Student: The target is ATP synthase subunit delta from a Bacteroidales bacterium: MNSTIISSRYARSLMDLAIEQNSLEKIGSDMSLIKKVCGENMILNAIMRNPNINIGSKKNIVRDLFGKEVDKLTLDFIILLIEKRRIVYLKEIANEFKNLYNIQKGIKVATIYVARSIENNAKDRIIHLLEKEFSCKIELIEKIDTSVIGGFKIVIDDKIYDASISKQLQQLKKSFAKNLYEKGF

The starting binder is a nanobody: QVQLQESGGGLVQAGGSLRLSCAKSGRTSSITGMGWFRQAPGKEREFVAAIHLSIGLTNYADSVKGRFTILRDKGMNTAYLQMNSLEPEDTAVYYCAAGNSFLPRYWKKSFWGQGTQVTVSS

Structure prediction before any mutation:
Amino acid sequence: MNSTIISSRYARSLMDLAIEQNSLEKIGSDMSLIKKVCGENMILNAIMRNPNINIGSKKNIVRDLFGKEVDKLTLDFIILLIEKRRIVYLKEIANEFKNLYNIQKGIKVATIYVARSIENNAKDRIIHLLEKEFSCKIELIEKIDTSVIGGFKIVIDDKIYDASISKQLQQLKKSFAKNLYEKGF
Amino acid sequence: QVQLQESGGGLVQAGGSLRLSCAKSGRTSSITGMGWFRQAPGKEREFVAAIHLSIGLTNYADSVKGRFTILRDKGMNTAYLQMNSLEPEDTAVYYCAAGNSFLPRYWKKSFWGQGTQVTVSS
């Protein structure tokens, strides 16, 4: 069975319940936290995959780790995954939930590739310009790529927006490239 | 009651390293996590790192990830914060916390240390 299909079904079920209970923001925050913890702690993944650890013990670990931090719906969902032996898909489910959340909220994800980290002020300006251009909320993800020429490259919806956006973005791109040149001394 | 004793703060040059320690004592049987928060002058106290004492799971603020490492001793009474590649922005009073969580949201009902000053100069 394709893990993407399984993960999509669980993510949609959680999304529907979160909307029904008017808790979408809390559940979204919880799933981001869980994804972060699982990504930073491979031992947790090893525990959850270990067939020698019984289901009751896995549930108790999850309750101990997350029970005071996350919403009851979130905790019950993770417990259900353990019961169905689907906890190995938790990270993929969290990723799919984030995608569904962005669709629900009309958020587009923009990835900016830069040779050096961008100041928060410059990030805010880029977000503002993209939001104006696309008439939607933008989540900006920064990735460091030392091969980038000309300041930065922006990717939205799998399309490259290198210099095609507003005059203000082009001016900012030139300013960012000048900044790298001066700091390189 | 739970008592927390921090140590290891001080003055260090940018790029340098420090190791903070925090020992818990007293009635600690309900304590499952230890962590560090910091507060720069004029700013709110912010989460830095935490560790689940028995399992060893860790959680880091994005601003310190890759530079700081939280550890615990074998007896699970002391947490350490190894701080590498220190920047002037890391200057703050660092507070040890102990409670029943290693995640950032549930620490306000936790036990807190007195704080130890860390100063990173240019």

Where do they meet?

Tutor: On a mostly helical target surface, where Leu33, Val37, Leu44 and Leu65 lie among polar residues such as Asn41, Asp64 and Glu69. Numbering is sequential along each chain, with no antibody scheme. All structures and binding changes here are computed, not measured.

Student: Binder Thr58 hydrogen-bonds to target Asn41, and binder Arg105 to target Ser29 and Glu69, while salt-bridging Asp30. Is Thr58→Ile/Arg105→Leu a gain-of-affinity change?

Tutor: No, predicted affinity falls sharply, and no reliable pose emerges. Both replacements are hydrophobic, which probably suits these polar partners poorly.

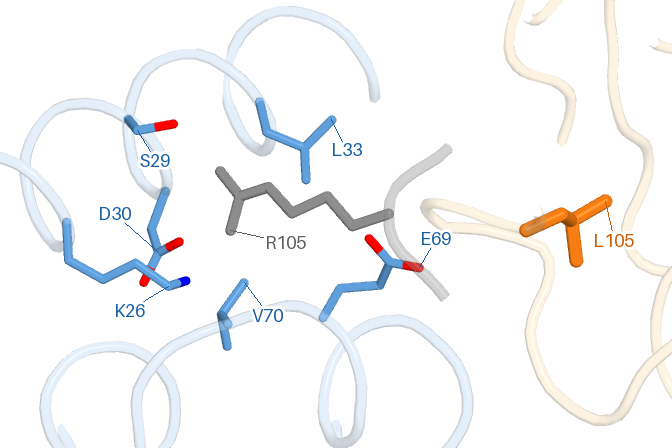
Arg105→Leu overlaid near target Ser29, Asp30 and Glu69, with the old side chain gray, the new orange and the target blue. In every panel, a dashed line is a polar contact in that particular model; the text follows the consensus of the predictions, so the two can differ.

Student: Binder Asn59 hydrogen-bonds to target Lys36; Leu103 rests on target Leu33, Phe66 and Glu69. Does Asn59→Glu/Leu103→Asn tighten or loosen binding?

Tutor: It loosens it greatly, by the look of the prediction. The pose is uncertain; losing hydrophobic packing at 103 may contribute.

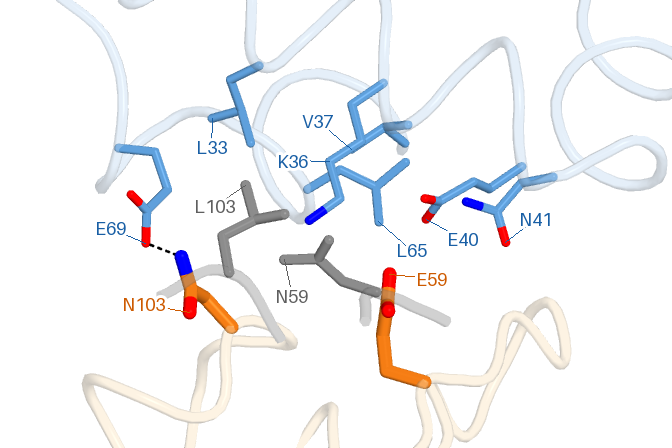
Asn59→Glu/Leu103→Asn with target Leu33, Lys36 and Glu40.

Student: Asn100 lies against target Lys68. Your call on Asn100→Ser: keep, cut or indifferent?

Tutor: Indifferent; predicted binding is flat, so Asn stays. Serine hydrogen-bonds to Lys68, apparently an even trade.

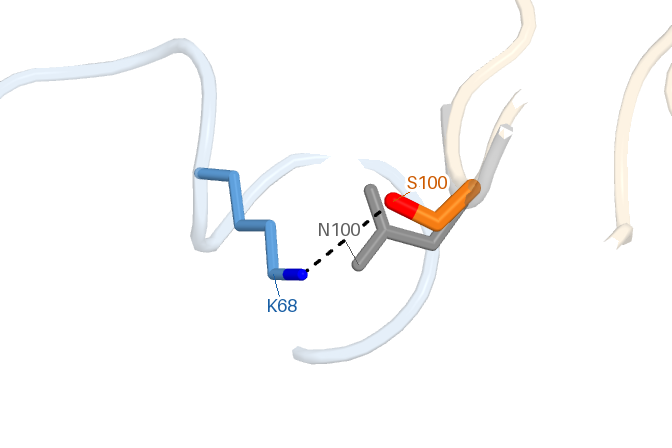
Asn100→Ser beside target Lys68.

Student: Thr58 bonds to target Asn41, and Ser101 to target Glu69. Does Thr58→Asn/Ser101→Gly bind less well than the current lead?

Tutor: Yes, far less well in the model, with no dependable pose. Glycine removes a hydroxyl and may slacken CDR3, but either edit could be responsible.

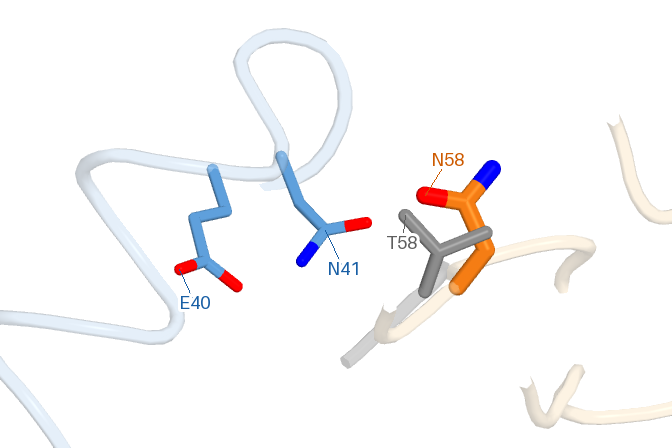
Thr58→Asn near target Glu40 and Asn41.

Student: Asn59 bonds to target Lys36, and Tyr106 leans on target Lys68 and Glu69. Does Asn59→Glu/Tyr106→Phe improve complementarity?

Tutor: No, computed binding is much worse and the placement unreliable. Phenylalanine keeps the ring, so suspicion falls on Glu59, now in two losing pairs.

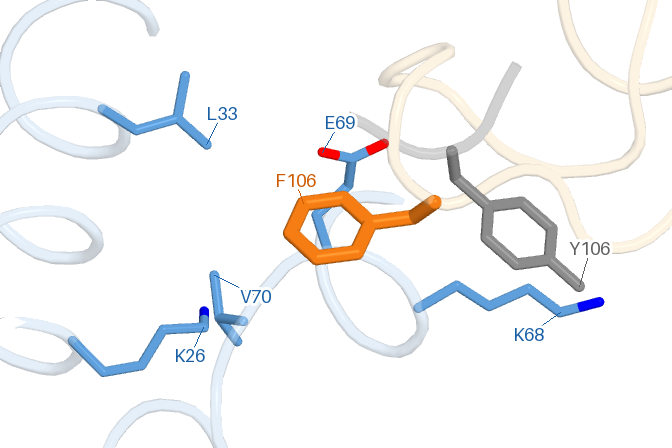
Tyr106→Phe overlaid near target Lys68 and Glu69.

Student: Ile55 only grazes target Ile43, Ile47, Ile61 and Leu65, while Tyr106 still has those contacts. Is Ile55→Ser/Tyr106→Arg a gain in affinity?

Tutor: Yes, predicted affinity improves, making this the current lead. Ser55 has no steady contact, and Arg106 just brushes target Glu69. Binder Thr32 and His52 now pack on target Asp64, while Asn59 lets go of Lys36, so the gain may reflect a shifted fit.

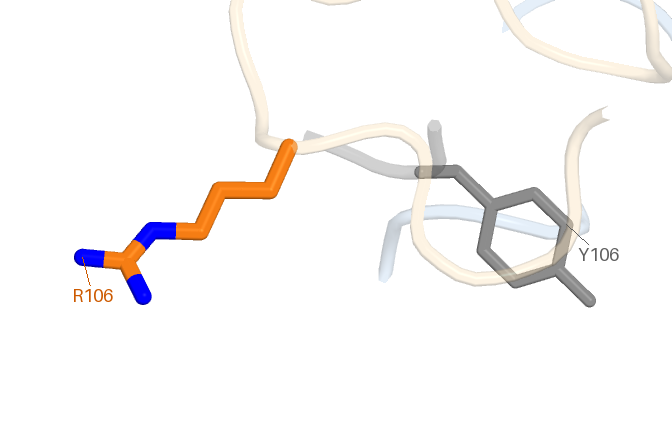
Tyr106→Arg, with no target residue close enough to draw.

Student: Leu57 in CDR2 now touches target Ile43 and Leu44. With Leu57→Val, is binding tightened or loosened?

Tutor: Tightened, the model suggests, and the edit carries forward. Valine meets target Asn41, Leu44 and Leu65, and binder His52 and Ser55 reach target Ile61. The shorter side chain probably lets the loop settle closer.

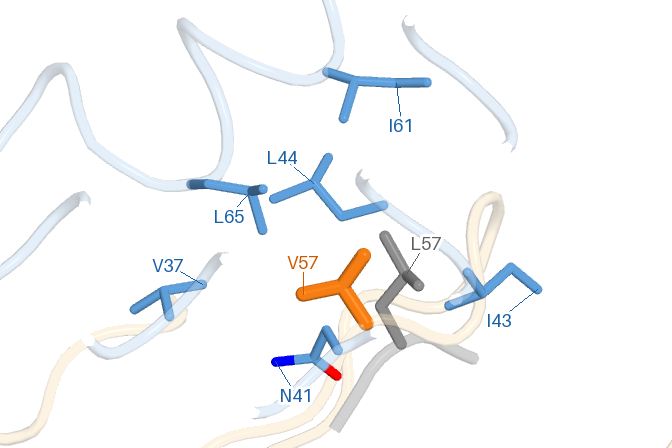
Leu57→Val among target Asn41, Leu44 and Leu65.

Student: Thr32 in CDR1 packs against target Asp64; Pro104 has no steady partner. Keep, cut or indifferent on Thr32→Asn/Pro104→Ala?

Tutor: Indifferent; expected binding holds level, so the current lead stands. Asn32 hydrogen-bonds to Asp64 and Ala104's backbone to target Glu69, but Arg106 loses its bonds to target Lys68 and Glu69, perhaps cancelling the benefit.

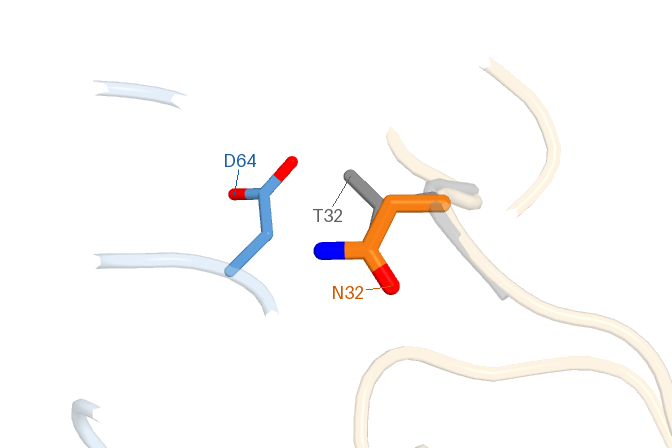
Thr32→Asn beside target Asp64.

Student: From the same Thr32 and Pro104, does Thr32→Tyr/Pro104→Ala bind less well than the current lead?

Tutor: No, it is predicted to bind better, and both edits are adopted. Tyr32 packs on target Asp64 and hydrogen-bonds to its backbone; Ala104 only skims Glu69. Just position 32 differs from the previous candidate, so tyrosine outdoes asparagine here, plausibly through its reach and broad ring.

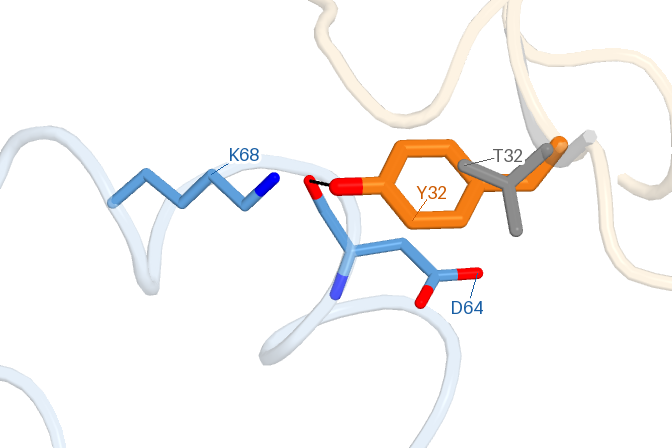
Thr32→Tyr near target Asp64 and Lys68.

Student: Val57 sits against target Asn41, Leu44 and Leu65. Does Val57→Ser improve complementarity?

Tutor: No, modelled binding worsens greatly, leaving no trustworthy pose. A small polar side chain presumably cannot replace valine's packing against two leucines.

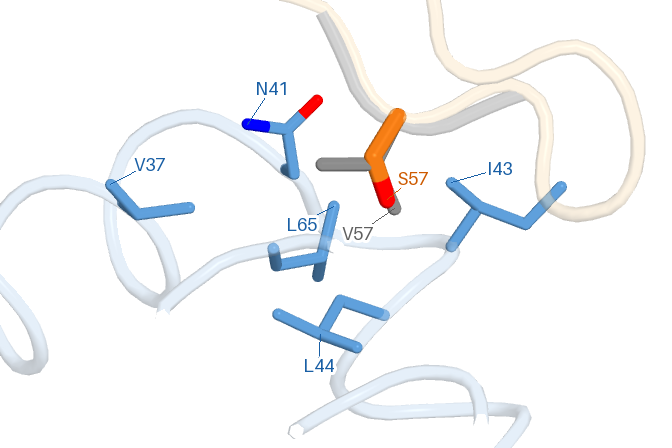
Val57→Ser overlaid near target Asn41, Leu44 and Leu65.

Student: Thr58 bonds to target Asn41 through backbone and side chain, and Phe102 covers target Leu65. Does Thr58→Ile/Phe102→Gly gain affinity?

Tutor: No, it cuts predicted affinity steeply. Ile58 keeps only the backbone bond, and Gly102 makes a backbone bond to target Asp64. That probably cannot repay the lost hydroxyl and ring.

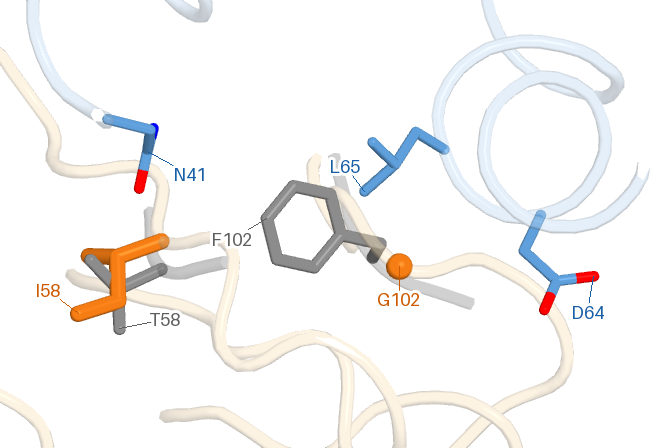
Thr58→Ile/Phe102→Gly with target Asn41, Asp64 and Leu65.

Student: Tyr32 holds target Asp64, and Thr58 holds Asn41. Is binding tightened or loosened by Tyr32→Arg/Thr58→Asp?

Tutor: Much loosened, going by the prediction. Yet Arg32 salt-bridges Asp64, and Asp58 keeps both bonds to Asn41. Binder Val57 loses target Asn41 and Leu103 loses target Leu33, so disturbed packing may outweigh the charge pairing.

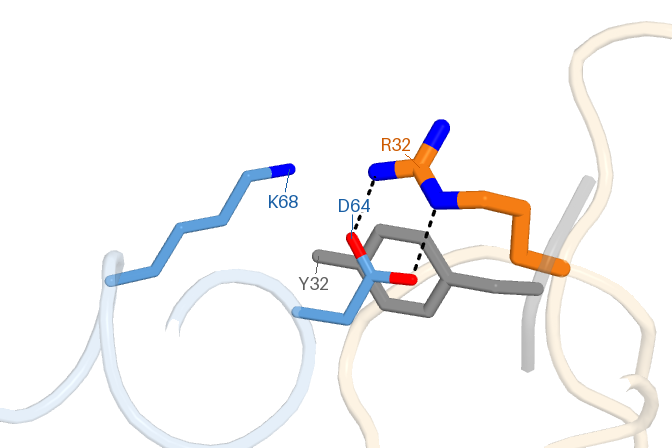
Tyr32→Arg near target Asp64 and Lys68.

Student: Starting from those same contacts, what is your call on Tyr32→Gln/Thr58→Gln?

Tutor: Cut; computed binding worsens. Gln32 packs on and bonds to target Asp64, though no longer to its backbone, and Gln58 keeps only the backbone bond to Asn41. Either loss could matter.

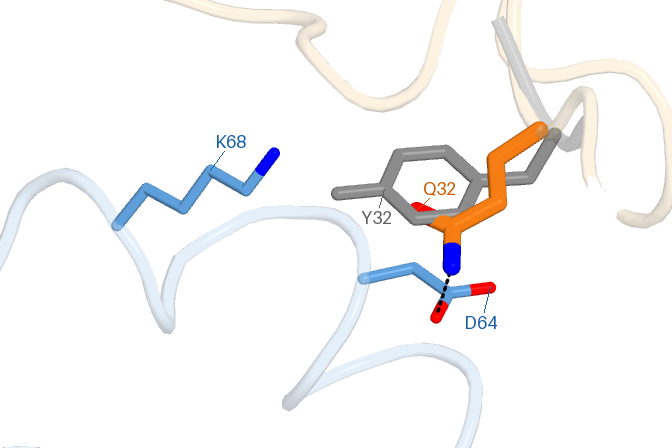
Tyr32→Gln near target Asp64 and Lys68.

Student: Val57 still touches target Asn41, Leu44 and Leu65. Does Val57→Leu bind less well than the current lead?

Tutor: Yes, far less well by prediction, without a credible pose. Leucine was tolerated earlier, so the fit with Tyr32 and Ala104 may leave less room for it.

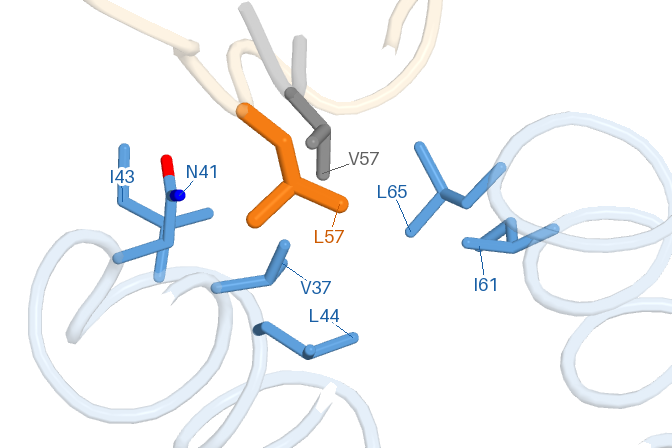
Val57→Leu among target Asn41, Leu44 and Leu65.

Student: Asn59 has no steady target contact now. Does Asn59→Asp improve complementarity?

Tutor: No, predicted binding drops heavily and the pose is unresolved. The contacts don't explain it, but both Glu59 candidates also fare badly, suggesting negative charge is unwelcome here.

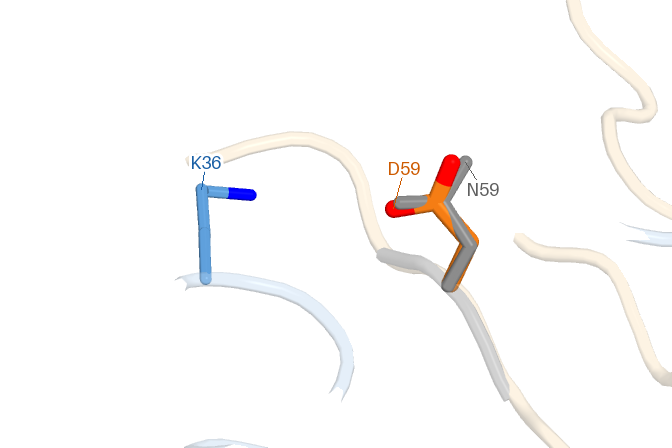
Asn59→Asp overlaid near target Lys36.

Student: Which design is best overall?

Tutor: The one carrying Thr32→Tyr/Ile55→Ser/Leu57→Val/Pro104→Ala/Tyr106→Arg, predicted to bind far better than the start, with a confidently modelled interface: QVQLQESGGGLVQAGGSLRLSCAKSGRTSSIYGMGWFRQAPGKEREFVAAIHLSSGVTNYADSVKGRFTILRDKGMNTAYLQMNSLEPEDTAVYYCAAGNSFLARRWKKSFWGQGTQVTVSS

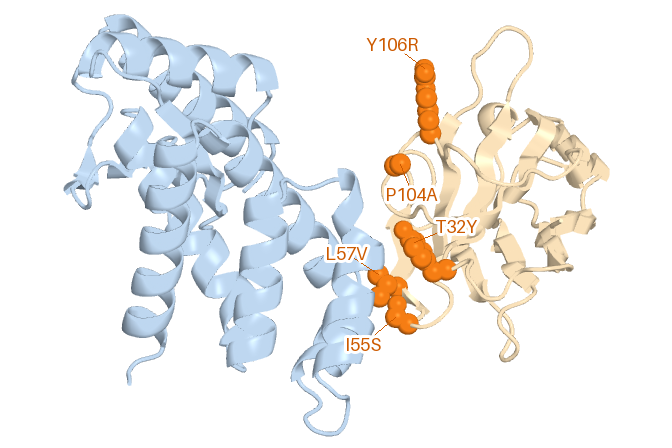
The final complex, target pale blue and binder pale orange, with changed side chains as orange spheres.

Student: What does this target want from a binder?

Tutor: The predictions favor a hydrophobic core: compact Val57 on target Leu44 and Leu65, Phe102 on Leu65, and Leu103 on Leu33, Val37 and Phe66. Around it, they favor hydrogen bonds from Tyr32 and His52 to target Asp64, and from Thr58 to Asn41, plus a salt bridge from binder Lys65 to target Glu40. Position 100 appears to accept either Asn or Ser.

They disfavor acids at 59, and serine or leucine in place of Val57. Every candidate replacing Thr58 or stripping hydrophobic bulk from 102 or 103 also loses, though always alongside a second edit. An added hydrogen bond or salt bridge does not by itself guarantee better predicted binding.